A tryptophan on one of the target's helices is the most distinctive residue of this site, which also takes in several strands and loops. The target was a YCII-related domain-containing protein, and the binder was a nanobody (VHH). All structures and effects on binding here were computed, not measured, and may be mistaken.

Target sequence: MKFLILIYGNPEGRELWNQLSEEQRRESMAGYTELESALSATGELLANESLDDPGLTKQVLVRDGKAVTTDGPFAEIKEQLAGFYLVECDTVERATEIVTQIPEAAFSIVEIRPVRDLSFLR

Starting nanobody: QLQLVESGGGLVQAGGSMRLSCAASGTITGYIVGWHRQAPGKQRELVARILYDFTKYDDSVKGRFTISRDNTKNTVYLQMNSLKVEDTAVYYCAAVKLGFFGSVGGPYYWGQGTQVTVSS

Numbering runs sequentially along each chain, not by an antibody scheme. Every substitution was made in the binder, on the best design so far, called the current lead.

## Trial 1: Tyr108

Phenylalanine went in place of Tyr108, a CDR3 residue that lay against target Ala106 and Phe107 and hydrogen-bonded to the Ala106 backbone. The variant ranked about the same and was not kept. The new ring made no lasting target contact, suggesting that those interactions contributed little at this stage.

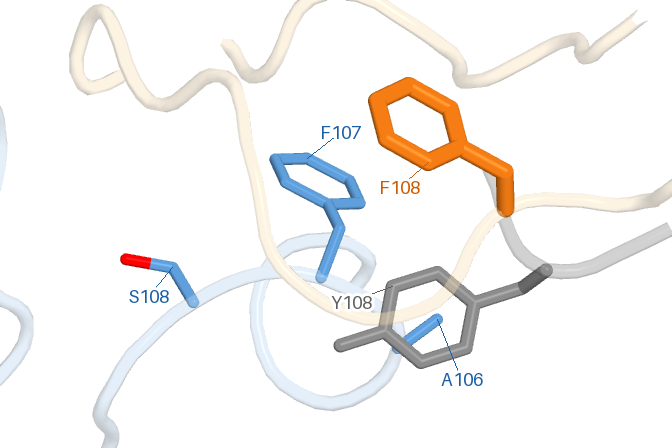
Phenylalanine (orange) in place of Tyr108 (gray), with target Ala106, Phe107 and Ser108 in blue. Here and below, any dashes link polar atoms that lie close in one sampled model; the text follows the consensus of the predictions, so the two can differ.

## Trial 2: Val104

Val104 in CDR3 touched target Glu12 and Gly13, and its backbone hydrogen-bonded to target Asn10. With glycine in its place, computed binding went down. The model could not place the binder reliably, perhaps because glycine removed packing and loosened the loop.

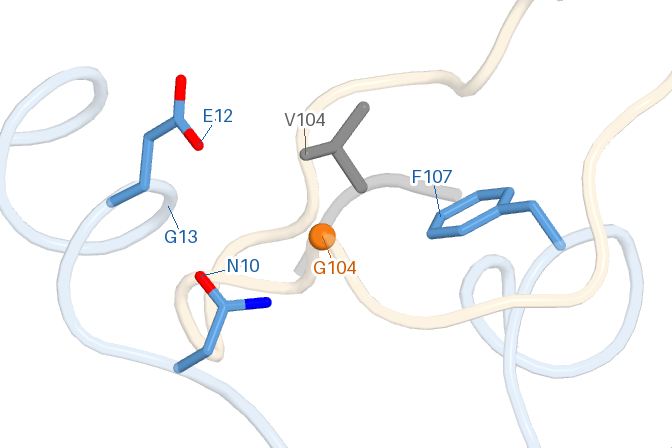
Glycine in place of Val104, with target Asn10, Glu12, Gly13 and Phe107.

## Trial 3: Phe54

Alanine was tried in place of Phe54, which rested on target Gln19 and Leu20 from CDR2. The ranking hardly moved, and the current lead stayed. Ala54 only grazed Gln19, while binder Leu98 picked up target Trp17. The aromatic ring seemed dispensable.

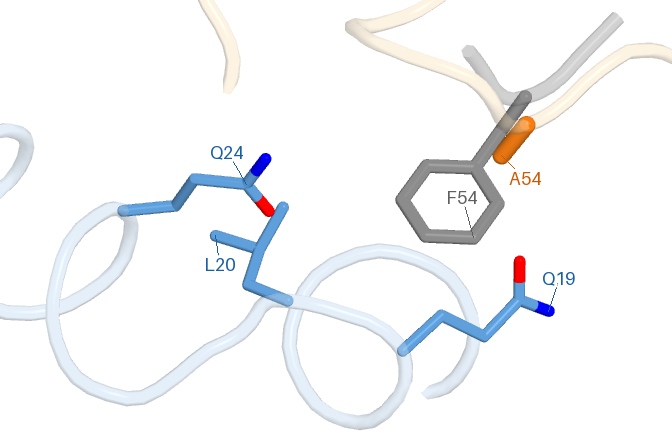
Alanine in place of Phe54, with target Gln19, Leu20 and Gln24.

## Trial 4: Ser103

Phenylalanine went in place of Ser103, a CDR3 residue that only brushed target Tyr8, Gly9, Asn10, Gly13, Glu104, Phe107 and Ser108. The variant ranked better and became the current lead. Phe103 packed against target Gly9, Asn10, Phe107 and Ser108. Filling space that serine left open probably outweighed the loss of a backbone hydrogen bond between binder Gly102 and target Arg14.

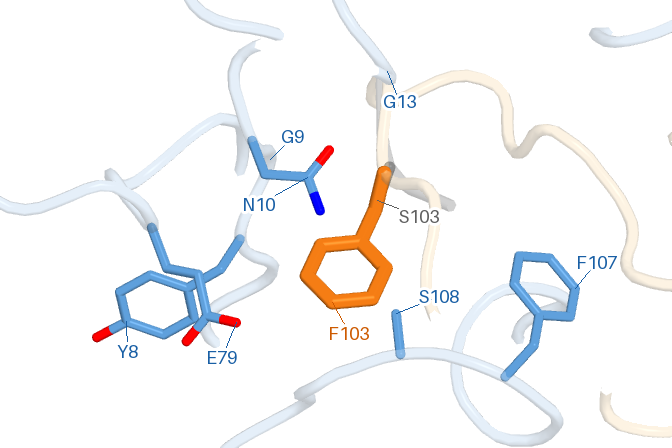
Phenylalanine in place of Ser103, with target Gly9, Asn10, Phe107 and Ser108.

## Trial 5: Phe100 and Phe103

This trial put arginine in place of Phe100 and tryptophan in place of Phe103, both in CDR3. Phe100 had touched target Trp17, Met29, Tyr32 and Ser50, with a backbone hydrogen bond to target Glu104; Phe103 had covered target Gly9, Asn10, Phe107 and Ser108. By the model, the pair was less likely to bind.

Arg100 formed a salt bridge with target Glu36 and a hydrogen bond to Ser50 but lost Trp17 and Glu104, while Trp103 kept only Gly9 and Asn10. New polar contacts apparently did not repay the lost packing, though neither substitution could be blamed alone.

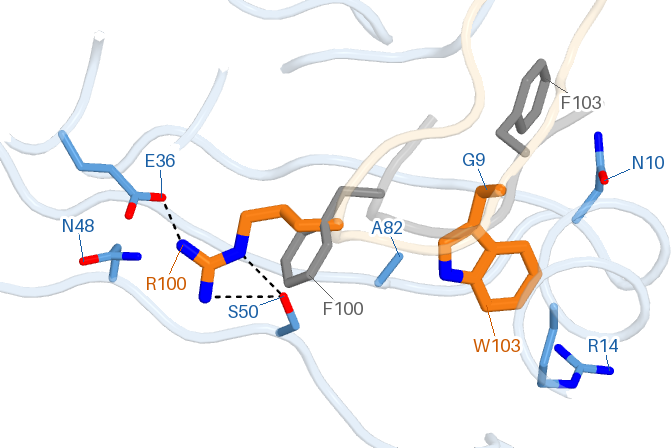
Arginine in place of Phe100 and tryptophan in place of Phe103, with target Gly9, Asn10, Glu36 and Ser50.

## Trial 6: Thr29

Thr29 in CDR1 scarcely reached target Glu27. Arginine in its place left computed binding essentially unchanged and was not kept. Arg29 lay along Glu27 and formed a salt bridge, whose benefit may have been offset by the cost of taking both charges out of water.

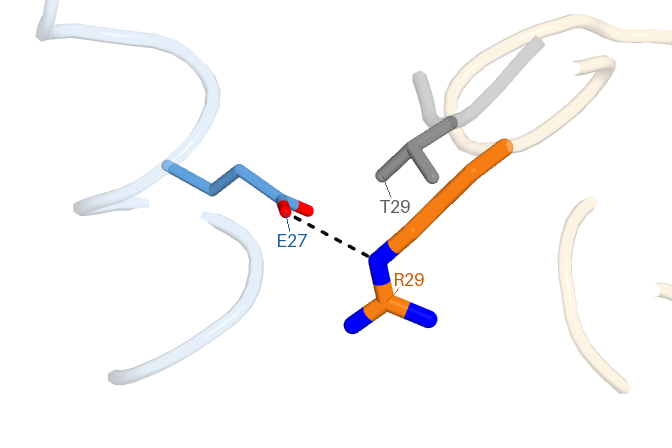
Arginine in place of Thr29, with target Glu27.

## Trial 7: Gly102

Isoleucine went in place of Gly102 in CDR3, whose backbone hydrogen-bonded to that of target Asn10. The design ranked far worse. No dependable pose emerged; a branched side chain probably either did not fit or prevented a backbone shape open to glycine.

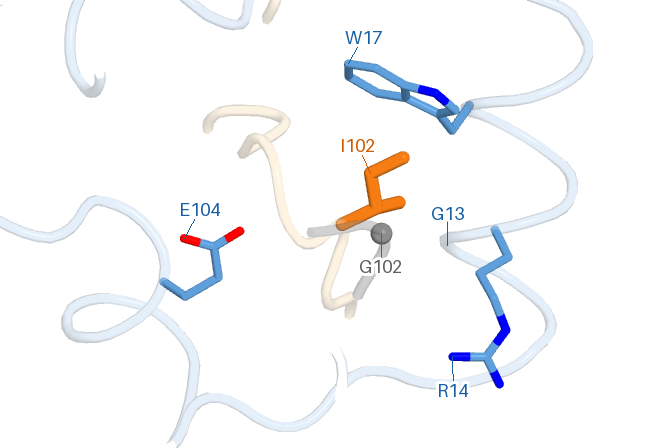
Isoleucine in place of Gly102, with target Gly13, Arg14, Trp17 and Glu104.

## Trial 8: Phe100

Histidine was tried in place of Phe100, which sat among target Trp17, Met29, Tyr32 and Ser50. Computed binding went down sharply, and the binder's placement became uncertain. A smaller, polar ring was probably a poor partner for these mostly hydrophobic neighbours.

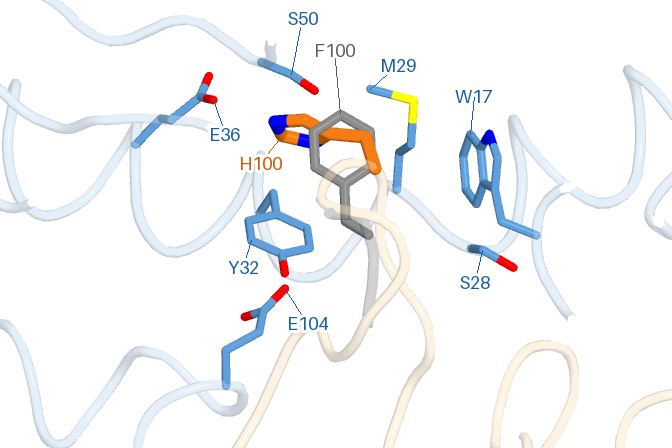
Histidine in place of Phe100, with target Trp17, Met29, Tyr32 and Ser50.

## Trial 9: Val104

Tyrosine went in place of Val104, beside target Asn10, Glu12 and Gly13. The model rated this variant far less likely to bind and found no convincing pose. As glycine had also ranked worse, the position seemed to need some packing but to lack room for a large ring.

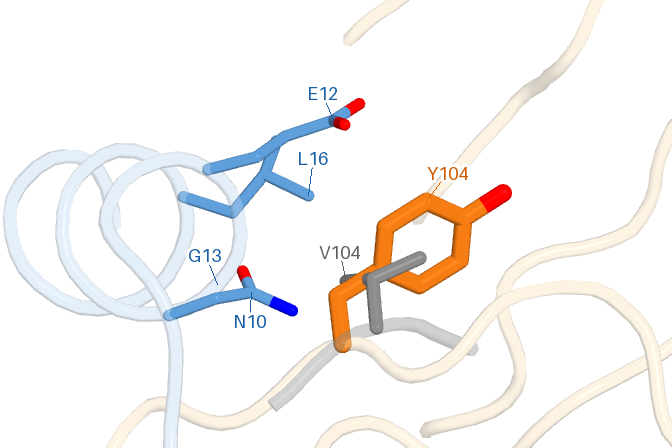
Tyrosine in place of Val104, with target Asn10, Glu12, Gly13 and Leu16.

## Trial 10: Leu98 and Phe101

CDR3 received phenylalanine in place of Leu98 and glutamine in place of Phe101. Leu98 had touched target Gly13 and Leu16, while Phe101 had nestled among target Ile7, Tyr32, Ser50, Ala82, Gly83 and Glu104. The pair ranked far worse, with no trustworthy pose. Crowding at 98, a polar amide in the pocket at 101, or both could have been responsible.

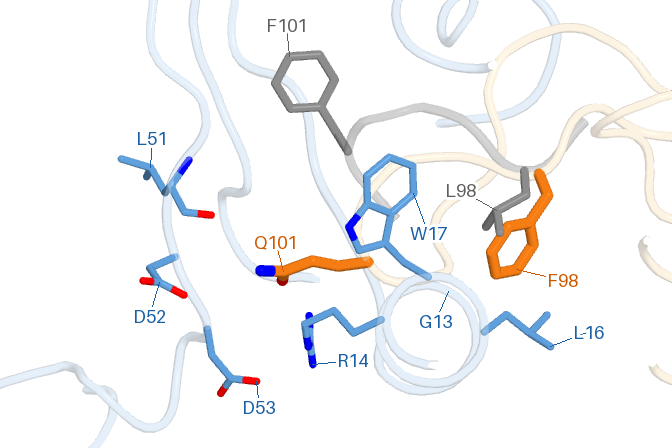
Phenylalanine in place of Leu98 and glutamine in place of Phe101, laid onto the earlier design's pose, with target Gly13, Arg14, Leu16 and Trp17.

## Trial 11: Phe101 and Phe103

Alanine went in place of Phe101, in that same pocket, and glycine in place of Phe103, which covered target Gly9, Asn10, Phe107 and Ser108. Computed binding went down. In a shifted pose, Ala101 packed only against target Ile7 and Ala82, Gly103 made little contact, and binder Gly102 lost its hydrogen bond to target Asn10. Lost aromatic packing was the likely cause, with each ring's share unknown.

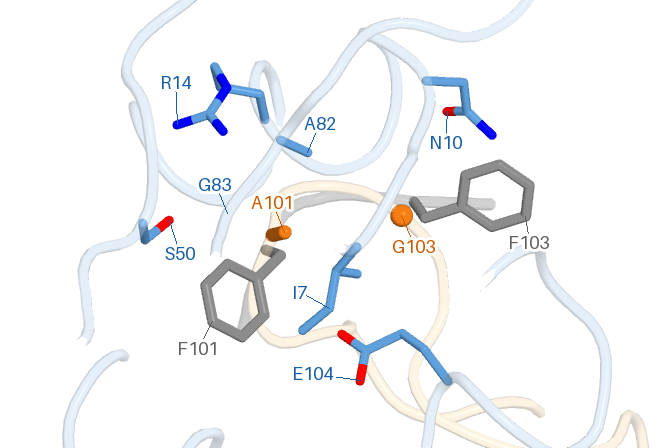
Alanine in place of Phe101 and glycine in place of Phe103, with target Ile7, Asn10, Ala82 and Glu104.

## Trial 12: Thr29 and Phe100

Arginine in place of Thr29, near target Glu27, was combined with methionine in place of Phe100, which touched target Trp17, Met29, Tyr32 and Ser50. The design ranked better, and both substitutions entered the current lead.

Arg29 formed a salt bridge with Glu27. Met100 kept Trp17, Met29 and Tyr32, and its backbone hydrogen bond moved from target Glu104 to Tyr32. Binder Ile32 gained contact with target Leu16, and binder Leu98 a backbone hydrogen bond to target Ser28. Since Arg29 alone had made little difference, a good fit by the flexible, nonpolar methionine seemed the likelier reason, though the two may have cooperated.

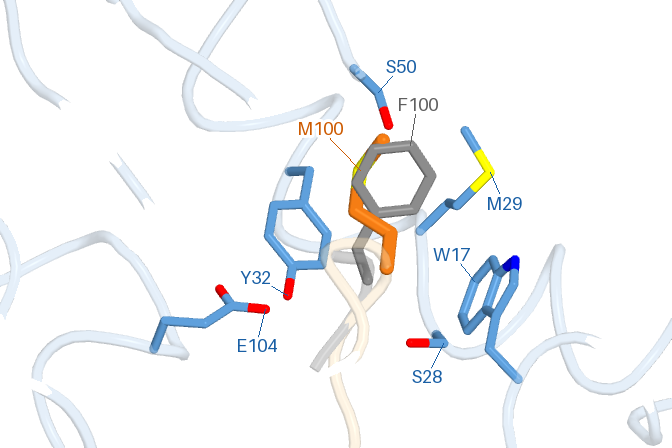
Methionine in place of Phe100, with target Trp17, Ser28, Met29 and Tyr32.

## Trial 13: Tyr108

Glutamate was tried in place of Tyr108, which by then had no consistent target contact. By the model, binding was about as likely as before, so tyrosine stayed. Glu108 touched target Ala106, apparently too small a gain to matter.

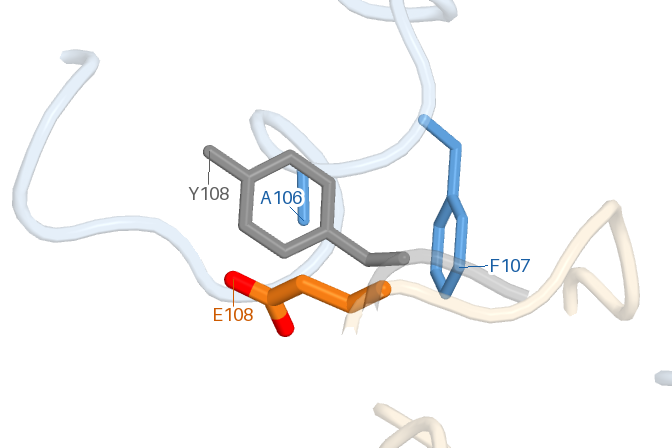
Glutamate in place of Tyr108, with target Ala106 and Phe107.

## Trial 14: Phe101

Proline went in place of Phe101, which filled the pocket lined by target Ile7, Tyr32, Ser50, Ala82, Gly83 and Tyr85 and made a backbone hydrogen bond to target Glu104. Computed binding fell steeply. The pose shifted, leaving Pro101 against target Trp17, Met29 and Ser50 and pulling binder Leu98 off target Leu16 and Trp17. Proline lacks both an aromatic ring and a backbone NH, so it probably could not anchor the loop.

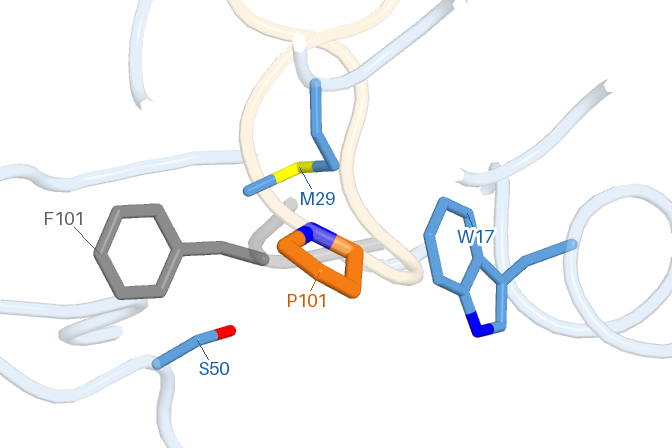
Proline in place of Phe101, with the old binder laid onto the new pose beside target Trp17, Met29 and Ser50.

## Trial 15: Leu98 and Phe103

This trial put glycine in place of Leu98 and serine in place of Phe103. Leu98 had contacted target Gly13, Leu16, Trp17 and Ser28, and Phe103 target Gly9, Asn10, Phe107 and Ser108. The variant ranked far worse and could not be placed with confidence. Stripping two hydrophobic side chains probably left CDR3 poorly supported, but their effects were not separated.

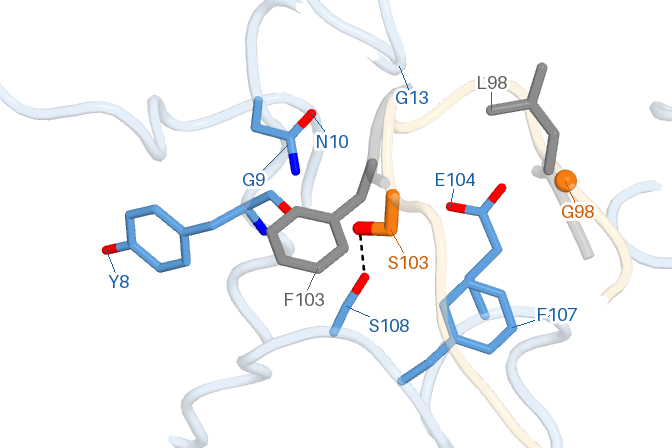
Glycine in place of Leu98 and serine in place of Phe103, with target Gly9, Asn10, Gly13 and Phe107.

## Trial 16: Phe54

Isoleucine went in place of Phe54, which now touched only target Gln19. Computed binding went up, making this the current lead. Ile54 touched the same residue; elsewhere, binder Tyr108 gained target Phe107 and binder Leu98 lost its hydrogen bond to target Ser28. These contacts did not clearly explain the gain.

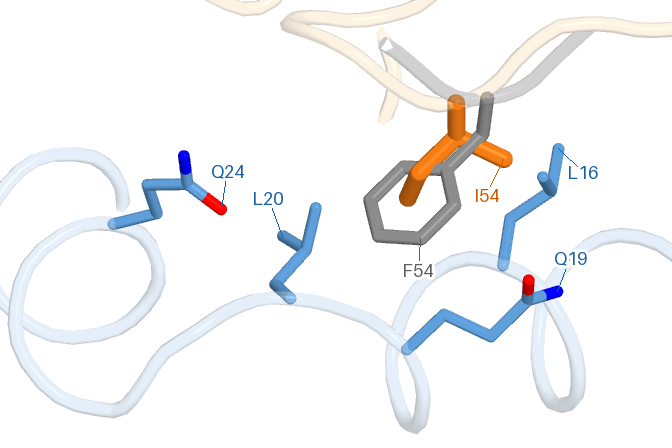
Isoleucine in place of Phe54, with target Leu16, Gln19, Leu20 and Gln24.

## Trial 17: Tyr108

Glutamate was again tried in place of Tyr108, which now lay against target Ala106 and Phe107. The model found this variant more likely to bind, and it was kept. Glu108 touched the same residues, so the contacts left the gain unexplained. The contrast with trial 13 suggested that the effect depended on the rest of the binder.

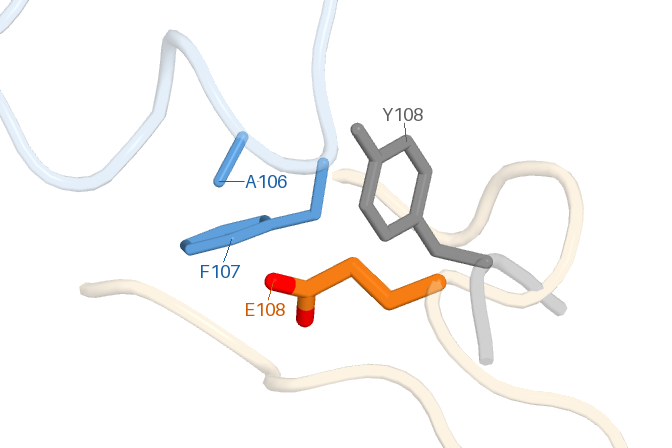
Glutamate in place of Tyr108, beside target Ala106 and Phe107.

## What the predictions favored

The best design overall came from trial 17 and ranked far better than the start. It carried Arg29, Ile54, Met100, Phe103 and Glu108, and its interface was predicted with confidence.

Final nanobody: QLQLVESGGGLVQAGGSMRLSCAASGTIRGYIVGWHRQAPGKQRELVARILYDITKYDDSVKGRFTISRDNTKNTVYLQMNSLKVEDTAVYYCAAVKLGMFGFVGGPEYWGQGTQVTVSS

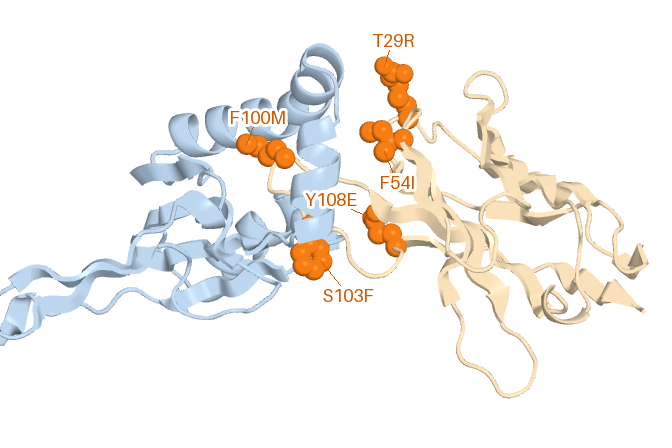
The whole final complex, with the target pale blue, the binder pale orange and side chains that differ from the start as orange spheres.

In the predictions, CDR3 carried the interface. They favored phenylalanine at binder position 101, in the pocket around target Ile7, Tyr32 and Ala82, and another at 103, over target Gly9 and Asn10. Position 100 suited a nonpolar side chain against target Trp17, Met29 and Tyr32, with methionine ranking best alongside binder Arg29. Glycine was preferred at 102 and the compact valine at 104, both hydrogen-bonded through their backbones to target Asn10. Binder Leu98 also looked worth keeping, although it was never changed alone.

Around this core, the model preferred isoleucine at 54 and, once that was present, glutamate at 108. Binder Arg49 and Lys56 paired with target Glu12, and binder Arg29 with target Glu27, but adding a salt bridge did not by itself raise computed binding. The predictions argued against polar side chains at 100, proline at 101, bulk at 102, and either glycine or a large ring at 104. Paired substitutions also cautioned against giving up the phenylalanines at 101 and 103.